The target was the small ribosomal subunit protein uS5c from Bacillariophycidae.

Target sequence: MKNILTTEKLKEQVIKVDRVSKVTKGGKKLSFRAIIVVGYENGEVGIGVAKANDVINAFQKARANGLKNLIKFPLTKSLTIPHNIIGNFGACKVIMRPSIEGSGVIAGGAVRIVLEIAGVKNVIAKQLGSNNILNNAQASICALKSLTTKSQVNQKRNLN

Starting minibinder: SEEEELRRIFLRMEGAPSPEDLPFPPSAEGIDEFAEAFEKDPQEAINKGLRWLIALREALIEARKRGLKIAEELLRRLEEIAEKIVEKFSQ

In silico complex, binder last:
Amino acid sequence: MKNILTTEKLKEQVIKVDRVSKVTKGGKKLSFRAIIVVGYENGEVGIGVAKANDVINAFQKARANGLKNLIKFPLTKSLTIPHNIIGNFGACKVIMRPSIEGSGVIAGGAVRIVLEIAGVKNVIAKQLGSNNILNNAQASICALKSLTTKSQVNQKRNLN
Amino acid sequence: SEEEELRRIFLRMEGAPSPEDLPFPPSAEGIDEFAEAFEKDPQEAINKGLRWLIALREALIEARKRGLKIAEELLRRLEEIAEKIVEKFSQ
Repeated sequence: MKNILTTEKLKEQVIKVDRVSKVTKGGKKLSFRAIIVVGYENGEVGIGVAKANDVINAFQKARANGLKNLIKFPLTKSLTIPHNIIGNFGACKVIMRPSIEGSGVIAGGAVRIVLEIAGVKNVIAKQLGSNNILNNAQASICALKSLTTKSQVNQKRNLN
Repeated sequence: SEEEELRRIFLRMEGAPSPEDLPFPPSAEGIDEFAEAFEKDPQEAINKGLRWLIALREALIEARKRGLKIAEELLRRLEEIAEKIVEKFSQ
């Protein structure tokens, strides 16, 4: 099964909502930060982050932000990643390795959500370091962006 | 009716689910259905209904501008649901 961008519906999941209080000259102002993962389960995934004074509006902004920041990575025929990879973001580190067909997504927290929305079905991942949800999700994106295939490595040979 | 007009407004919203793929009706009944789904499986309810939720909120704001009386009550009910969403996803 190759990466066909038009075969799947958009998937989205909220991974965190934070209450944000701002102290202004006029007093306290409450707003919300939403973190949403978006993707097509086809090797495309993105993270959106946005703030608004209403949580549903924060969702709307975060969804739009995520769609602007979609990344693509090589998803194999067995719906796994082509090789081991490490992603770092802030104090968060995510390691990932391919797994056999049928093994499922063995990952926790935000990393699991990113992988599922991205379309990875057979992977083992571990989050190391900080437990920051946003930074772990970003580290997962960084890992996926760094993936390569044999085709990408062999492009200089003019082989199709 | 106001419900018919709300549905027309909802379907015009950018990003609204198509009529064939609506996870919930754009109505008081739909809000009840979303709330029930959210209690059973919050992540699945959000995955299924996020576009619907956003579009419904936008449609209700527009309906309020047009003077539809149902808009205030339904916006209040969406705020109650929003509070539950915040509580669940802020933990």

All structures and binding changes were computed by a predictive model, not measured.

With L50Y, the binder was predicted to grip the target less well than the template (the best design so far, here the starting one). L50, in binder helix 3, had packed against target E12 and F59. Tyrosine kept both, reached target R63 and hydrogen-bonded to the F59 backbone, while binder I54 shifted from F59 to target I56. The cost of placing a hydroxyl among these packed side chains may have outweighed the added contacts.

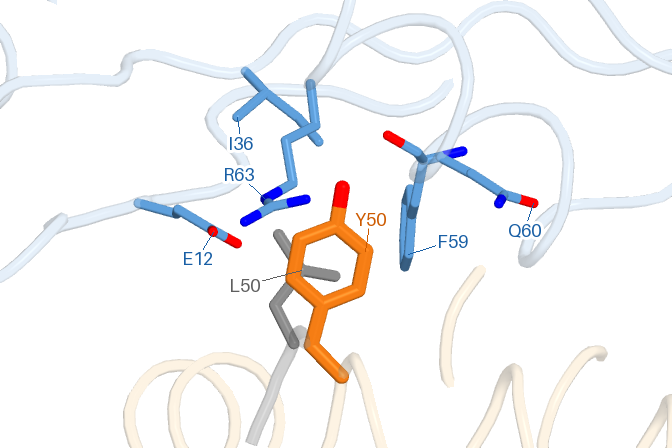
L50Y near target E12, F59 and R63, with the old side chain in gray, the new one in orange and target residues in blue. The close-ups each come from a single predicted structure, whose polar contacts are dashed; some don't hold up in repeat predictions, and the text doesn't count them.

The L50V variant was expected to bind more weakly than the template. Valine still met target E12 and F59, but its shorter side chain probably filled the space between them less completely.

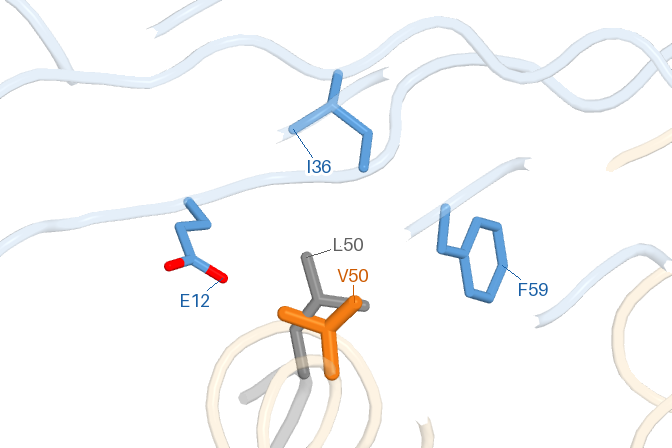
L50V with target E12, I36 and F59.

S90E left predicted affinity about as it was. At the end of binder helix 4, the serine's hydrogen bond to target R19 became a salt bridge, and the backbone bonded to target K16. The charge pair offered no evident advantage, so serine was kept.

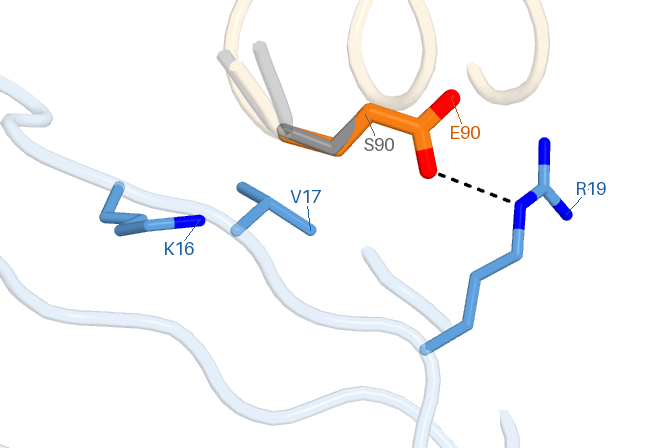
S90E with target K16, V17 and R19.

Carrying S90I, the binder was essentially unchanged in modelled binding. Isoleucine replaced the hydrogen bond with packing against target V17, D18 and R19, while binder F89 lost its backbone bond to V17. Gains and losses may have cancelled, and the template stood.

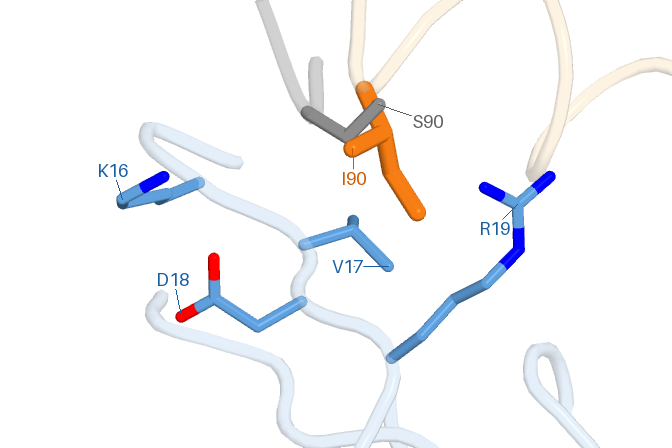
S90I with target V17, D18 and R19.

With R57Y/V86Q, the predicted grip on the target loosened. R57, in binder helix 3, had formed a salt bridge with target D54 and packed on target I56; tyrosine kept the I56 contact but offered D54 only a hydrogen bond. In helix 4, glutamine traded the valine's contact with target R19 for V17 and put a polar group against target F32 and V55. Either mutation could have been responsible.

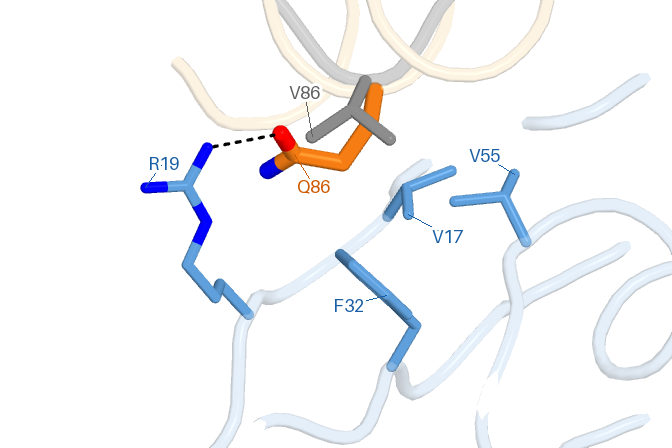
V86Q with target V17, R19, F32 and V55.

The I46L/V86N variant was also expected to bind more weakly. Leucine, in binder helix 3, retained target V14 and added F59, but asparagine kept only target F32, giving up R19 and V55. Binder E58 also lost its hydrogen bond to target Q60. Poorer nonpolar packing at position 86 was a plausible but untested cause.

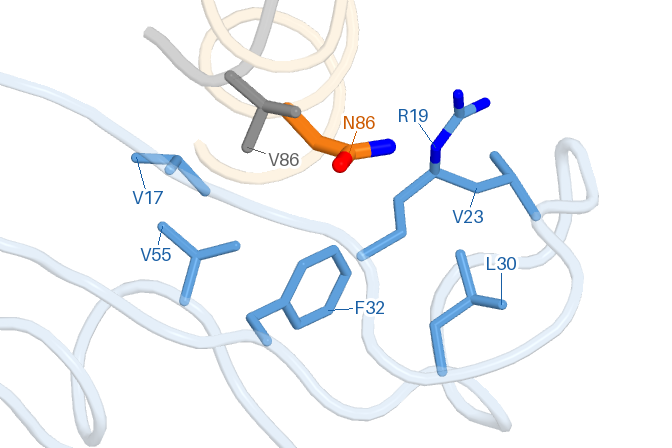
V86N with target R19, F32 and V55.

E58A/S90M lowered predicted affinity. Alanine removed the hydrogen bond from binder helix 3 to target Q60, and methionine exchanged the serine's bond to target R19 for packing on V17 and R19. The tolerance already seen at position 90 pointed tentatively to E58A.

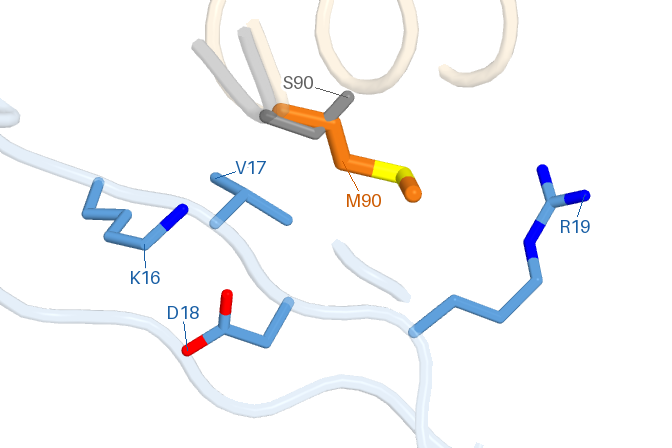
S90M with target V17 and R19.

Carrying R57D/E58D, the binder was severely impaired in modelled binding. Binder D58 preserved the hydrogen bond to target Q60, but D57 lost the salt bridge to target D54 and retained only I56. Exchanging a positive charge for a negative one near that aspartate probably contributed.

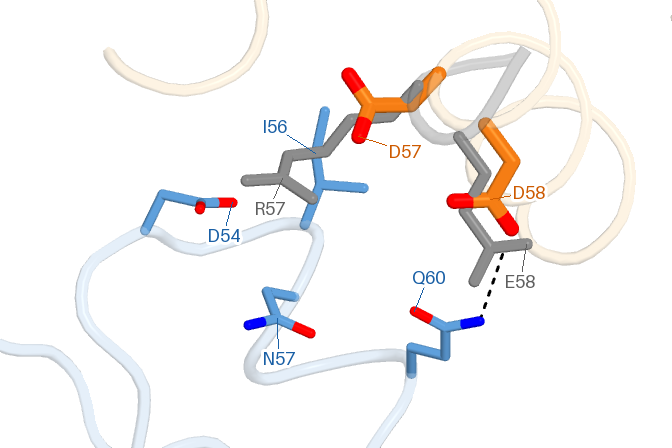
R57D/E58D with target D54, I56 and Q60.

With L50F, the binder was predicted to grip the target better, and this variant became the template. Phenylalanine kept the leucine's contacts with target E12 and F59 and added V14, I36 and R63, spanning target strands and helix. Neighboring binder R51 gained a salt bridge to E12 and a hydrogen bond to the target L10 backbone. Taken with the valine and tyrosine results, this suggested a site suited to a large ring without a polar tip.

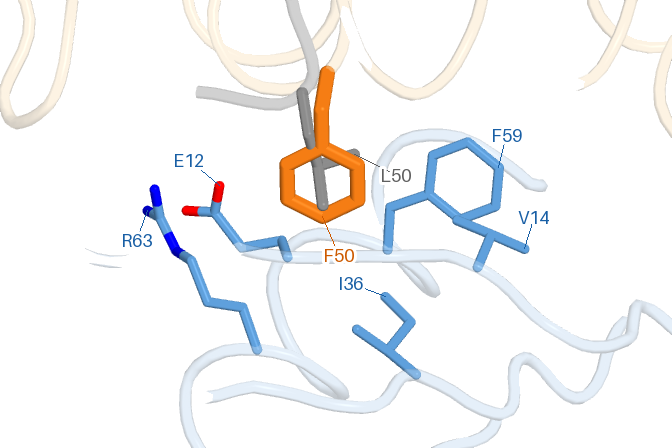
L50F with target E12, V14, I36, F59 and R63.

The N47Q/S90N variant was expected to bind on par with the new template and was not adopted. N47, in binder helix 3, had packed on target Q13, whereas glutamine only grazed that area. N90 likewise brushed target K16 through R19, without the serine's backbone bond to K16. Neither original contact appeared essential.

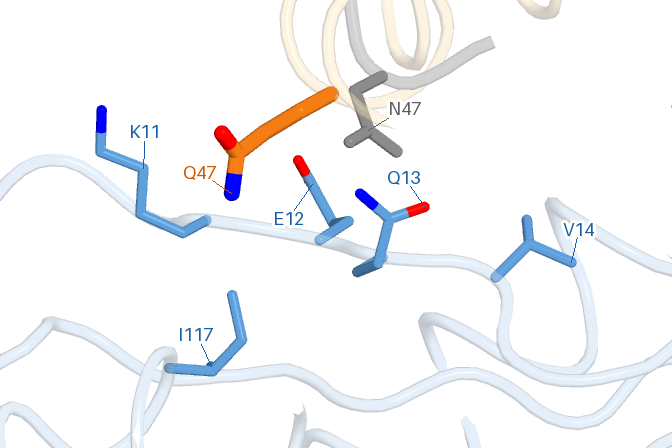
N47Q with target K11, E12, Q13 and I117.

D21Y/F89Q weakened predicted affinity. D21, in a binder loop, had only a marginal contact with target K9 in this template, and tyrosine found no stable partner. In helix 4, glutamine still met target V17 but lost the phenylalanine's packing on V14 and its backbone bond to V17. Removing the ring from this nonpolar strand surface seemed the likelier cause.

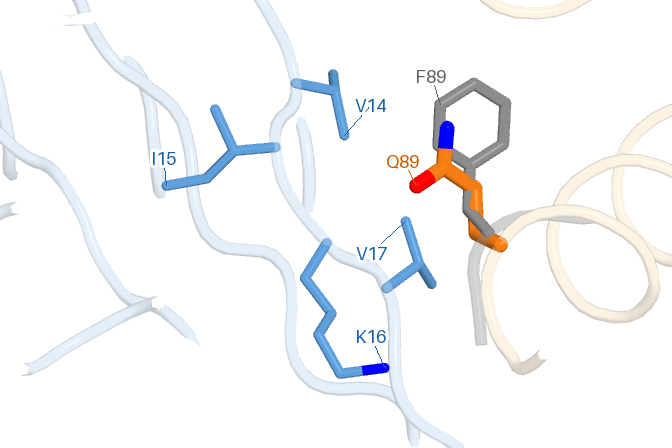
F89Q with target V14 and V17.

Carrying I61K, the binder was heavily impaired in computed binding. I61, in binder helix 3, had made no lasting target contact, and lysine only skimmed target N57. Farther away, binder I46 and F50 lost target V14, and binder N47 lost target Q13. The local contacts did not explain the drop, though the charge may have disturbed the binder's own packing.

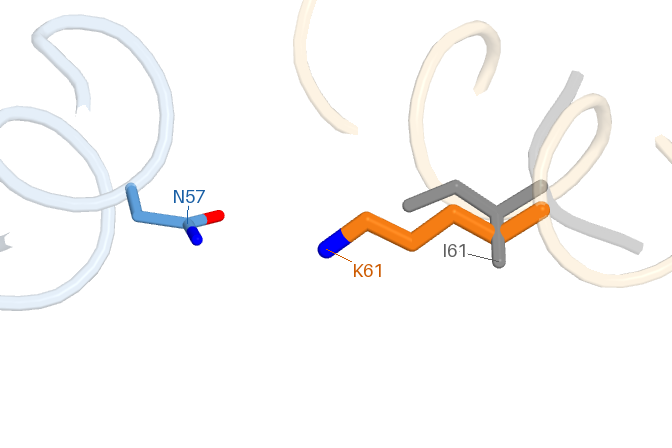
I61K with target N57.

With F89Y, the predicted grip was much worse. Tyrosine preserved the phenylalanine's contacts with target V14 and V17, added K16 and hydrogen-bonded to Q13. However, binder R51 lost its bonds to target L10 and E12, and binder L53 left target I56. Accommodating the hydroxyl may have shifted the binder, at a cost the new contacts did not repay.

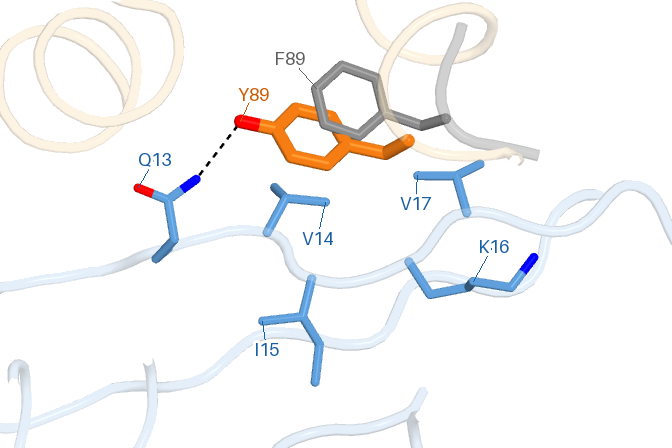
F89Y with target Q13, V14, K16 and V17.

The R51L/R57Y variant was expected to bind more weakly than the template. Leucine removed a like-charge approach to target R63 and packed against it, but gave up the bonds to target L10 and E12. Tyrosine again reduced the salt bridge with target D54 to a hydrogen bond, and binder F50 lost target V14. The two mutations' effects could not be separated.

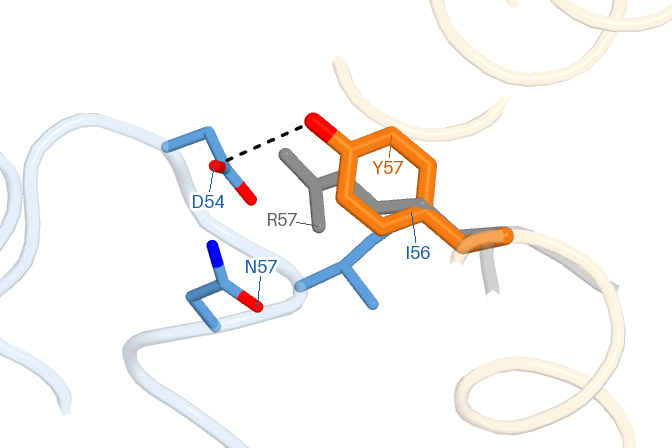
R57Y with target D54, I56 and N57.

R57E/F89V sharply reduced predicted affinity. Glutamate put a like charge beside target D54 where arginine had formed a salt bridge. Valine touched target K16 and V17 but lost the V14 packing and the backbone bond to V17. Repulsion and poorer coverage of the strand may both have contributed.

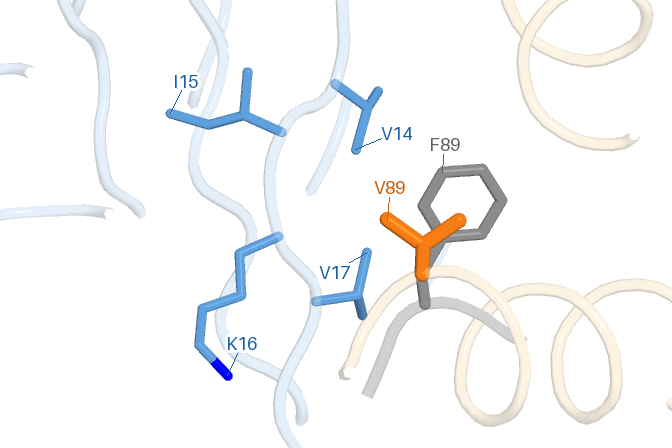
F89V with target V14, K16 and V17.

Carrying S18P/I46V, the binder improved in modelled binding and became the template. Binder loop position 18 had no persistent target contact before or after, and valine packed on target V14 as isoleucine had. Binder S90 regained a hydrogen bond to target R19. These contacts explained little; proline might have stiffened the loop or valine eased the fit, but neither was tested alone.

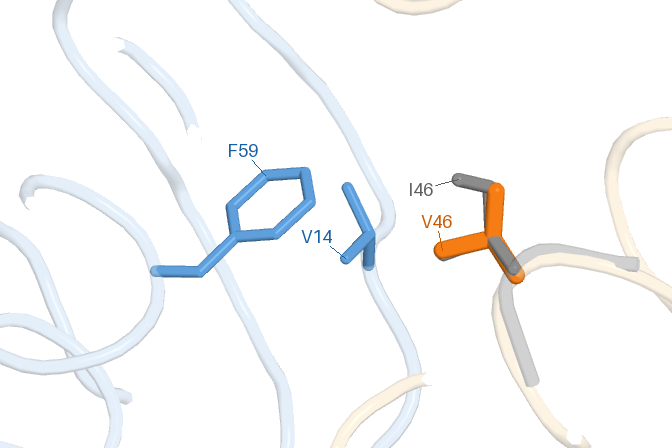
I46V with target V14 and F59.

With G15D/R57N, the predicted grip was about the same, and the template was retained. Where glycine in the binder loop had made no steady contact, aspartate hydrogen-bonded to target Q60 and formed a salt bridge with R63. Asparagine kept target I56 but lost the bridge to D54. One charge pair may have compensated for the other.

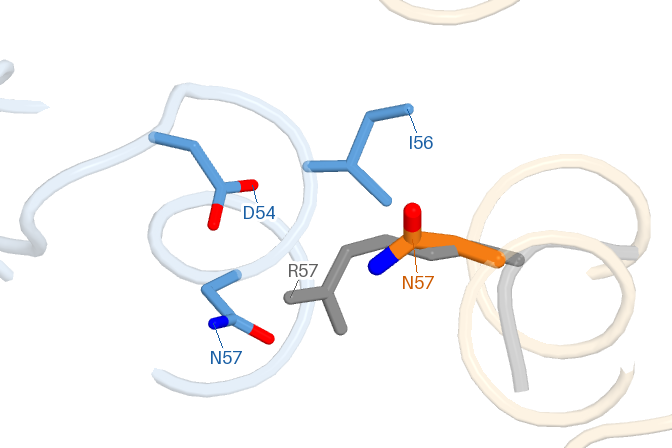
R57N with target D54, I56 and N57.

The L53W/L78W variant was expected to bind far more weakly. Both leucines, in binder helices 3 and 4 respectively, had packed on target I56. The variant could not be placed reliably on the target, so its contacts were unknown. Two tryptophans may have overcrowded the site or the binder's core.

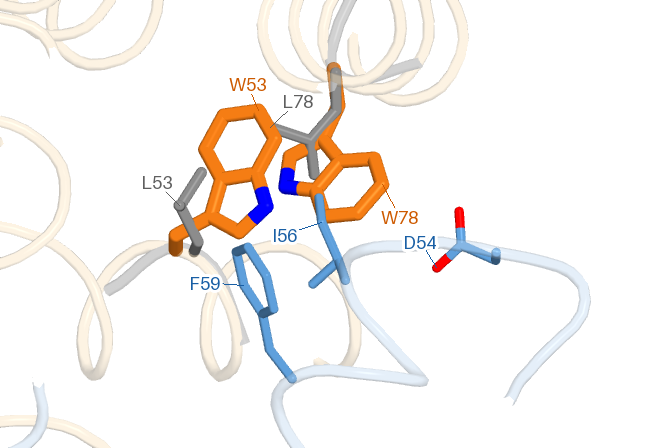
L53W/L78W, laid onto the template's pose, with target D54, I56 and F59.

The best design overall carried S18P/I46V/L50F. It was predicted to bind far better than the starting design, through a confidently modelled interface.

Final minibinder: SEEEELRRIFLRMEGAPPPEDLPFPPSAEGIDEFAEAFEKDPQEAVNKGFRWLIALREALIEARKRGLKIAEELLRRLEEIAEKIVEKFSQ

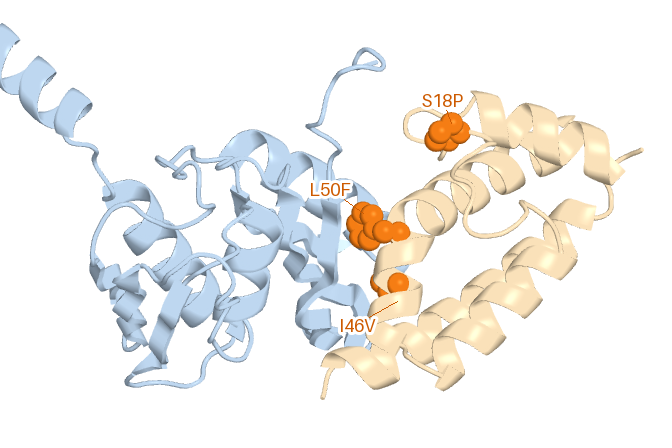
The final complex, with the target in pale blue, the binder in pale orange and side chains that differ from the start as orange spheres.

The predictions favored nonpolar packing from binder helices 3 and 4 across the target's strands and adjoining helix. The clearest preferences were phenylalanine at position 50, against target V14, I36 and F59, and phenylalanine at 89, against target V14 and V17; tyrosine was disfavored at both. Smaller aliphatic residues completed the surface: binder V46 on target V14, L53 and L78 on I56, I54 and I85 on F59, and V86 on F32 and V55. Proline at 18 was favored together with V46.

Around this surface, the favored design paired binder R51 with target E12 and binder R57 with target D54. Evidence for both came from double mutations, and R57 was replaceable by asparagine when G15D was present. Position 90 accepted varied side chains. The predictions argued against lysine at 61 and, less directly, against acidic residues at 57, alanine at 58, polar residues at 86, smaller residues at 89 and paired tryptophans at 53 and 78.